Changes to a minibinder against Hexamita inflata ADP-ribosylation factor

The target was ADP-ribosylation factor from Hexamita inflata.

Target sequence: MQNIFNCLFRRRVLRVVLLGLSGSGKSCLLQSWKNDPQLPTYPTIGFNVVTMQRKNATIQFWDVGGDKRLRGLWRFYVTGADSIIFVIDSTVRDYNQIQETKFELHTILTNNDLKSTPIIVLFNKNDQVNKMNEEELEEEYKLKAVFQKRKGKTIMVSANFLNGVEDVMKCITKGK

Starting minibinder: SNSPLALVIRTMERVKERAEKKLKKSKDKEEREDLKEFIEILKEAIKLHKEEKERRRKMLEAMGFGPEFISKALD

In silico complex, binder last:
């Protein structure tokens, strides 16, 4: 009897790879979603794994180091991921930092192994006074047209207020 | 189910094994060099996490916890 229920209500495991430049607030955002202030900070060599239980899914987040020296290796972490999350600091206005972010995002968006993989772009630090607004972010990153042609979306988020978190979790669990 | 630290170690080991398999098949010079660097990074990360696991094991033993409790906490 219990085996029939387990077969009908199996929990799926969804692997989600978090990418973003150093300073984007990626790990802090993940810590706030888990609501675990003791979440250990491991060395930035390699990656960290954080699990969260949702509805009928276990979400396994891979928090991948964002240091410039290691970004060339991101292509190996993303293989077989159910979704990719790319975290952008919405308060960054420096031209060179924006171009660096665009380059890394474009590399992920054009990766042939990820053509069918949803890519969720998070505009983080959306609670900060100096953040870019929606018009500024669209003018700068031009993602509306991109997500008309591929799976994914943009979501405004903040670690301090958890805005957008349910939209992120819906995208992950729906696979869209 | 595994502890959080054991899950990270096992996941890194699986990723390293997949990279080693890909390296055996790779013919592109740049890809081979990148894979070698990736594998070395994972080896060091696995080593550091295993050392941390062993430090926690020794701490729990010193506190008087038995092997069954320690296994549930770390394995």
């Amino acid at each position: 009897m219990q085996n029939i229920f387990n077969c009908l209500f199996r929990r799926r495991v969804l692997r989600v790879v978090l990418l973003g430049l150093s300073g984007s607030g990626k790990s802090c955002l993940l810590q706030s979603w888990k609501n675990d202030p003791q979440l250990p900070t491991y060395p930035t060599i390699g990656f960290n794994v954080v699990t969260m239980q949702r509805k009928n899914a276990t979400i396994q987040f891979w928090d991948v180091g964002g240091d410039k020296r290691l970004r060339g290796l991101w292509r190996f972490y993303v293989t077989g991921a159910d979704s990719i999350i790319f975290v952008i600091d919405s308060t960054v206005r420096d031209y060179n930092q924006i171009q660096e972010t665009k380059f890394e995002l474009h590399t992920i968006l054009t990766n042939n192994d990820l053509k069918s993989t949803p890519i969720i772009v998070l505009f983080n630090k959306n609670d900060q006074v100096n953040k870019m607004n929606e018009e500024e972010l669209e003018e700068e990153y031009k993602l509306k047209a991109v997500f008309q042609k591929r799976k994914g979306k943009t979501i405004m988020v903040s670690a301090n207020f958890l805005n957008g978190v349910e939209d992120v979790m819906k995208c992950i669990t729906k696979g869209k | 189910s595994n502890s959080p630290l054991a899950l990270v170690i096992r996941t890194m080991e699986r990723v390293k094994e997949r990279a080693e398999k890909k390296l055996k098949k790779s013919k592109d010079k740049e890809e081979r060099e990148d894979l070698k660097e990736f594998i070395e990074i994972l080896k060091e990360a696995i080593k550091l996490h295993k050392e941390e696991k062993e430090r926690r094991r020794k701490m729990l033993e010193a506190m008087g916890f038995g092997p069954e409790f320690i296994s549930k906490a770390l394995d």

All structures and binding outcomes described here were predicted by computer, not measured.

Round 1 made the change D34N in the binder's second helix, where D34 formed a salt bridge with target R75 and rested against F76. The variant was a far poorer predicted binder and could not be placed reliably on the target. Asparagine keeps the size of aspartate but drops the charge, so losing the salt bridge was the likely cause.

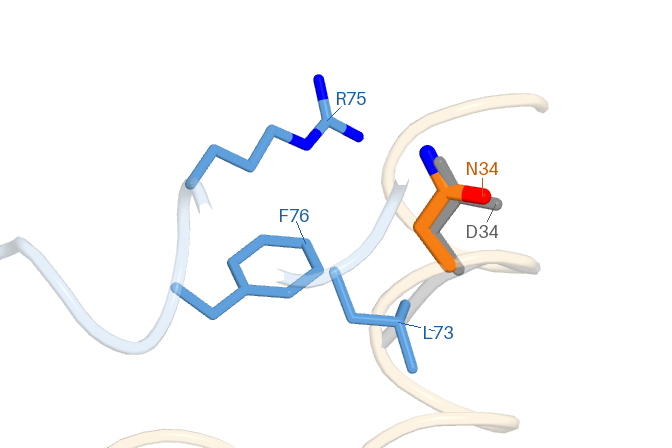
D34N overlaid on the earlier pose near target L73, R75 and F76, with the old side chain gray, the new one orange and target residues blue. Dashes in these pictures mark polar contacts in a single prediction; only those that persist from model to model count as bonds in the text.

Round 2 tried F65M, at a binder loop position with no lasting target contact. The modelled interface improved, and this became the working design. Methionine made no steady contact either, so the contacts did not explain the gain.

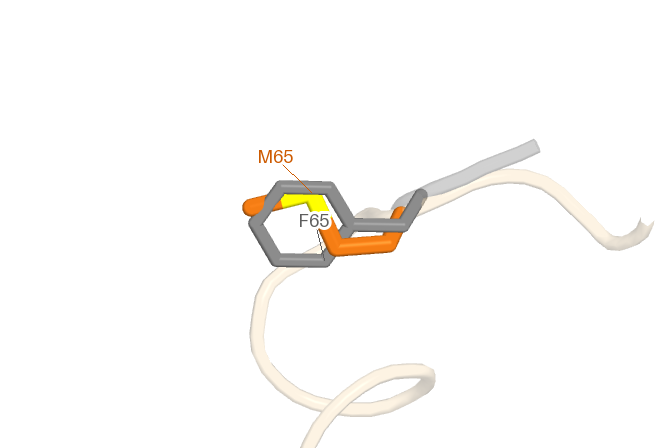
F65M, with no target residue close enough to draw.

In round 3, A19G altered a residue in the binder's first helix that had no regular contact with the target. The result was a better predicted binder, and the change was kept alongside F65M. G19 stayed off the interface, but binder R18 gained hydrogen bonds to the backbone of target F76 and T79, and binder E31 settled against F76. Glycine usually destabilizes a helix, but here its flexibility may have let nearby residues fit better.

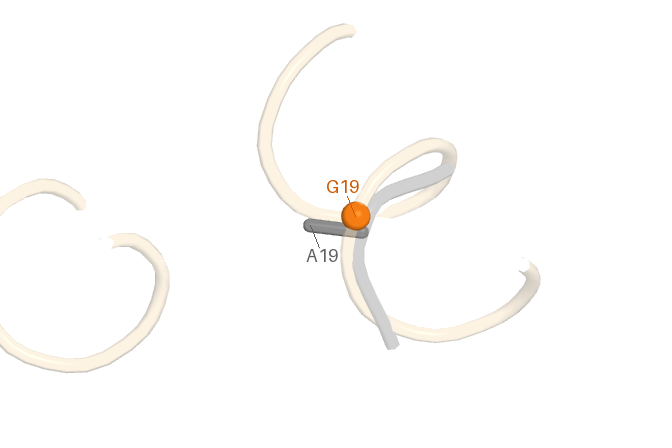
A19G, with no target residue near enough to show.

Round 4 introduced I41M in the second helix, where isoleucine only grazed target I45, G46, L70 and L73. The modelled interface deteriorated sharply, leaving no dependable binding pose. The longer methionine may not have fitted a space suited to a compact, branched side chain.

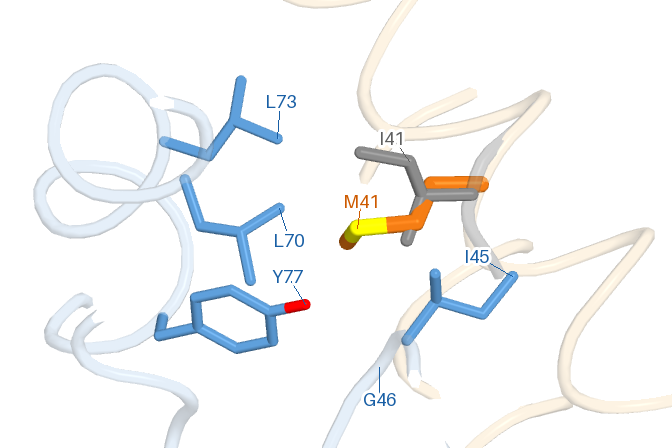
I41M with target I45, G46, L70, L73 and Y77.

T11V followed in round 5. Binder T11, in the first helix, lay against target F47, V49 and W62. Valine gave a much poorer predicted binder with no convincing placement. The two side chains are nearly the same shape, which suggested that the hydroxyl mattered even among these hydrophobic neighbours, although T11 showed no hydrogen bond to the target at this stage.

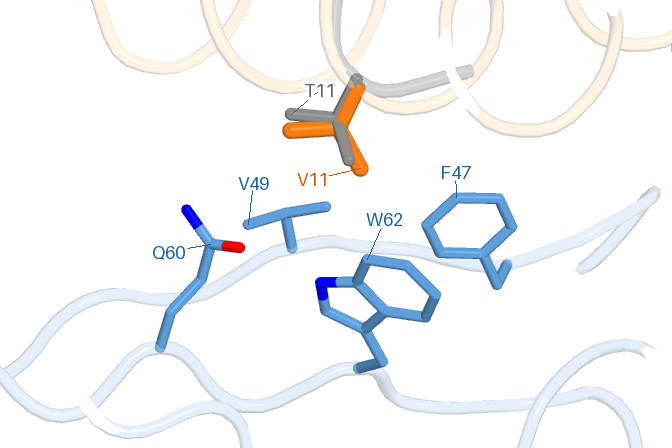
T11V overlaid on the earlier pose, with target F47, V49, Q60 and W62.

Round 6 tested L5I near the start of the first helix, where leucine touched target Y42. The modelled interface was about as good as before, and the working design kept leucine. I5 had no steady contact, while binder I41 gained packing against target I45. The contact with Y42 seemed dispensable, or its loss was offset.

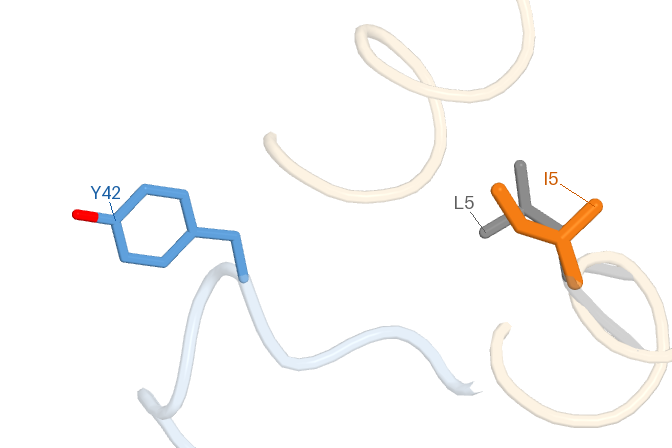
L5I beside target Y42.

Round 7 tried T11S at the threonine that met target F47, V49 and W62. This variant was a poorer predicted binder. Serine retained only F47, and the binder also lost the hydrogen bond from R18 to target T79 and the packing of E31 on target F76. Together with the valine result, this suggested that the position needed both parts of threonine, the methyl for packing and the hydroxyl for polarity.

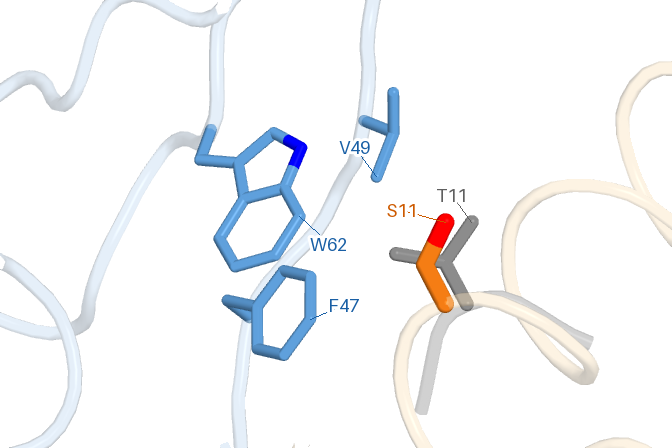
T11S with target F47, V49 and W62.

In round 8, F38I replaced a second-helix ring that sat against target L73, F76 and Y77. The modelled interface deteriorated severely, and no trustworthy pose emerged. Isoleucine is hydrophobic too, but probably lacked the reach and flat face to cover this partly aromatic patch.

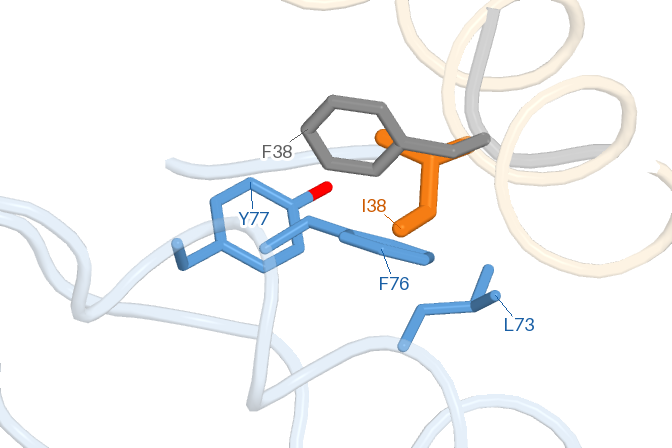
F38I overlaid on the earlier pose, with target L73, F76 and Y77.

Round 9 made L35W, at a second-helix leucine in contact with target F76. The outcome was a poorer predicted binder. Tryptophan still met F76, and binder I41 gained target L73. However, binder R18 moved away from the like-charged target R15 and lost its hydrogen bonds to the backbone of F76 and T79. The bulky ring may have pushed the first helix out of position.

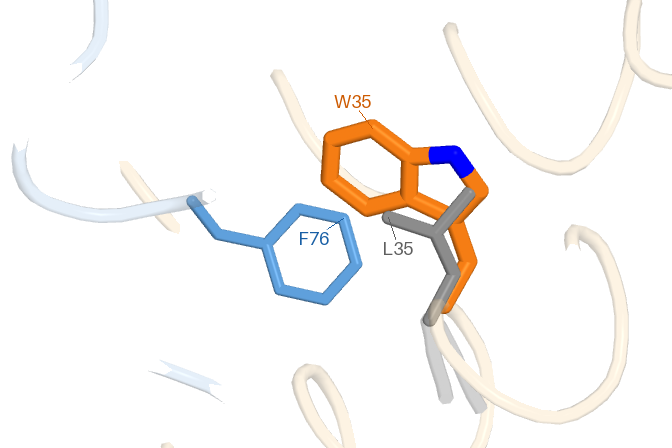
L35W beside target F76.

D34Q was the change in round 10. In the working design, D34 paired with target R75 and lay against L73 and F76. With glutamine the modelled interface deteriorated greatly, and the binder's position became uncertain. Both neutral amides had now given the same result despite their different lengths, pointing to the negative charge as the important feature.

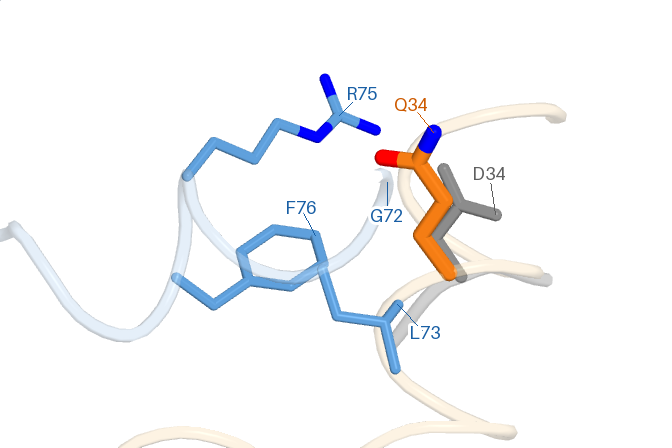
D34Q overlaid on the earlier pose, with target G72, L73, R75 and F76.

Round 11 introduced A45Q in the second helix, where the small alanine touched target I45. The variant was a far better predicted binder and became the working design, with F65M and A19G retained. Binder Q45 packed against target I45 and F47 and hydrogen-bonded to the backbone of both. Its amide probably satisfied exposed backbone groups that alanine could not engage. The first helix shifted too: L7 gained target V13 and a backbone hydrogen bond to Q60, and V8 also met Q60. Binder L7 and T11 both left target V49, and T11 left F47 as well.

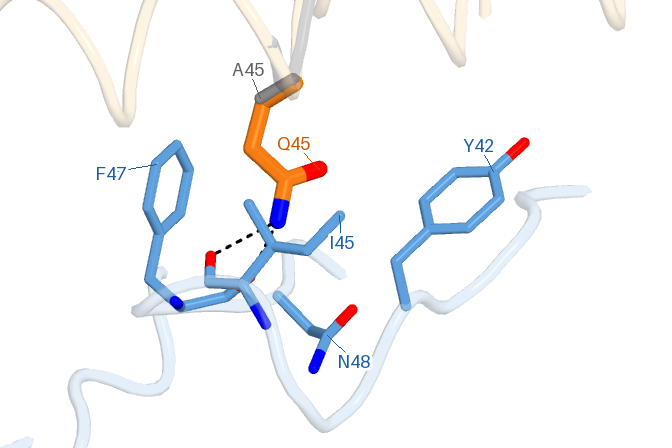
A45Q with target Y42, I45, F47 and N48, the old binder overlaid on the new pose.

Round 12 tried F38M at the ring that now rested on target F76 and Y77. Methionine made a far poorer predicted binder, without a reliable pose. Since neither a branched nor a flexible hydrophobic chain could stand in for phenylalanine, the aromatic ring itself seemed necessary.

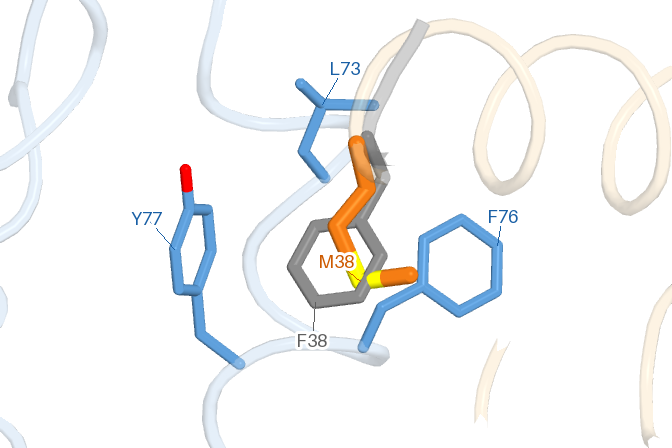
F38M overlaid on the earlier pose, with target L73, F76 and Y77.

In round 13, L5M changed a leucine that by then contacted target L39. The modelled interface neither improved nor deteriorated appreciably, and the change was not adopted. Methionine reached P40 as well as L39. As with isoleucine, the position appeared tolerant of similar hydrophobic side chains.

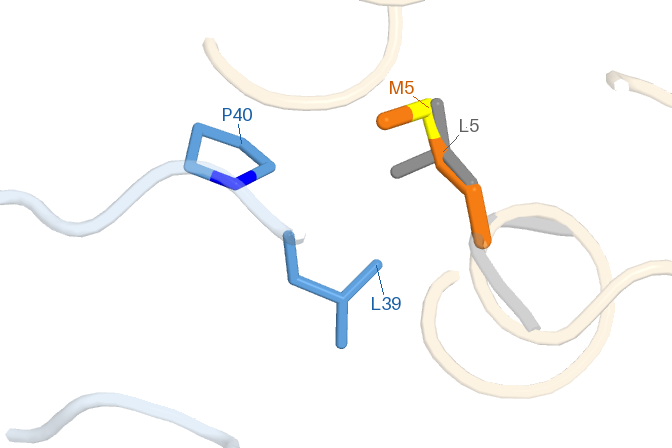
L5M with target L39 and P40.

Round 14 reversed a charge with E37K. Binder E37, in the second helix, formed a salt bridge with target R69 and leaned on L73. The variant was a comparable predicted binder, so glutamate stayed. Lysine lost the salt bridge but kept L73, suggesting that this charge pair contributed much less than the one made by binder D34.

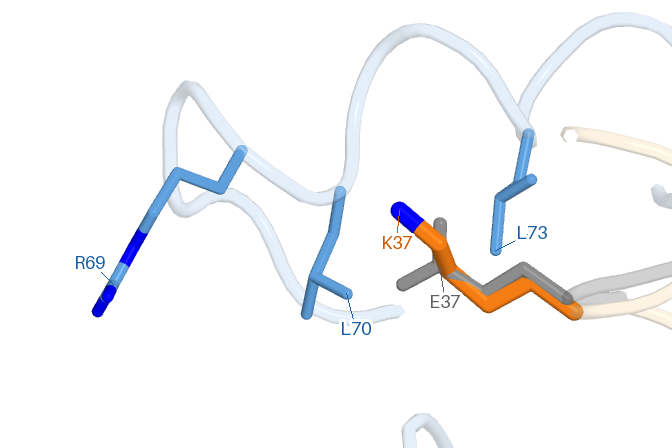
E37K with target R69, L70 and L73.

R18Y was tested in round 15. Binder R18 packed against target T79 and hydrogen-bonded to its backbone, but also sat near the positive R15. The modelled interface held about level, and the working design was unchanged. Tyrosine kept only the packing on T79. Relief of the charge repulsion may have balanced the lost hydrogen bond.

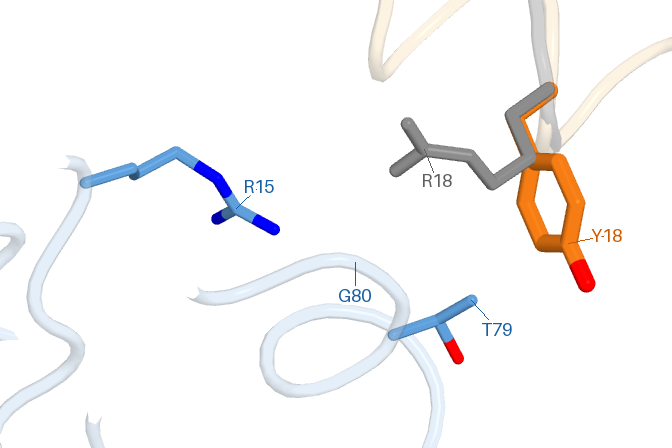
R18Y with target R15, T79 and G80.

Round 16 made Q45V, at the binder glutamine that packed against target I45 and F47 and bonded to their backbone. The modelled interface deteriorated, and glutamine was retained. Valine still touched both residues but could not make the hydrogen bonds, and binder I41 lost its packing on target I45 and G46. As with alanine, nonpolar contact alone seemed to fall short of what the amide offered.

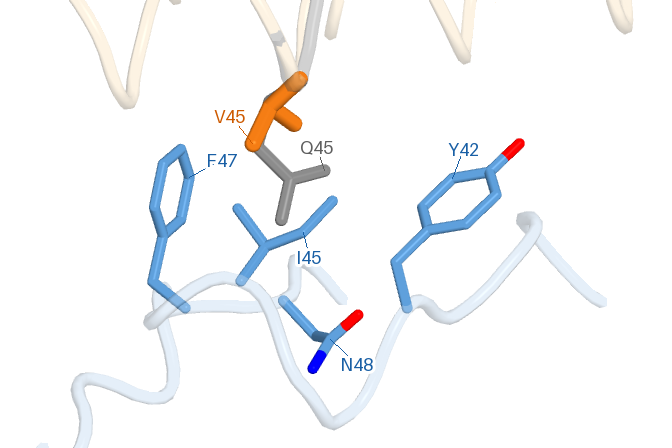
Q45V with target Y42, I45, F47 and N48.

The best design was the one from round 11, carrying A19G/A45Q/F65M. It was a far better predicted binder than the starting design, and its interface was modelled with confidence.

Final sequence: SNSPLALVIRTMERVKERGEKKLKKSKDKEEREDLKEFIEILKEQIKLHKEEKERRRKMLEAMGMGPEFISKALD

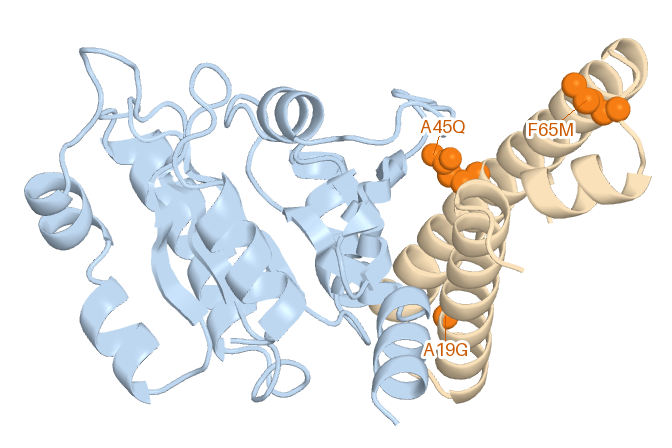
The final complex, with the target pale blue, the binder pale orange and the side chains that differ from the start as orange spheres.

Overall, the predictions favored a binder that covered the target's hydrophobic surface around I45, F47, W62, L73, F76 and Y77, with a few well-placed polar groups. On the binder's second helix, they favored a negative charge at 34 facing target R75, an aromatic ring at 38 against F76 and Y77, and glutamine at 45 to bond with the backbone of target I45 and F47. Isoleucine was preferred at binder position 41 and leucine at 35. On the first helix, they favored threonine at 11, which in the final model packed on target W62 and hydrogen-bonded to Q60.

Binder G19 and M65 helped in the predictions without steady target contact, while positions 5, 18 and 37 tolerated the changes tried. The predictions argued against neutral amides at 34, aliphatic side chains at 38, tryptophan at 35, methionine at 41, valine or serine at 11, and small nonpolar residues at 45.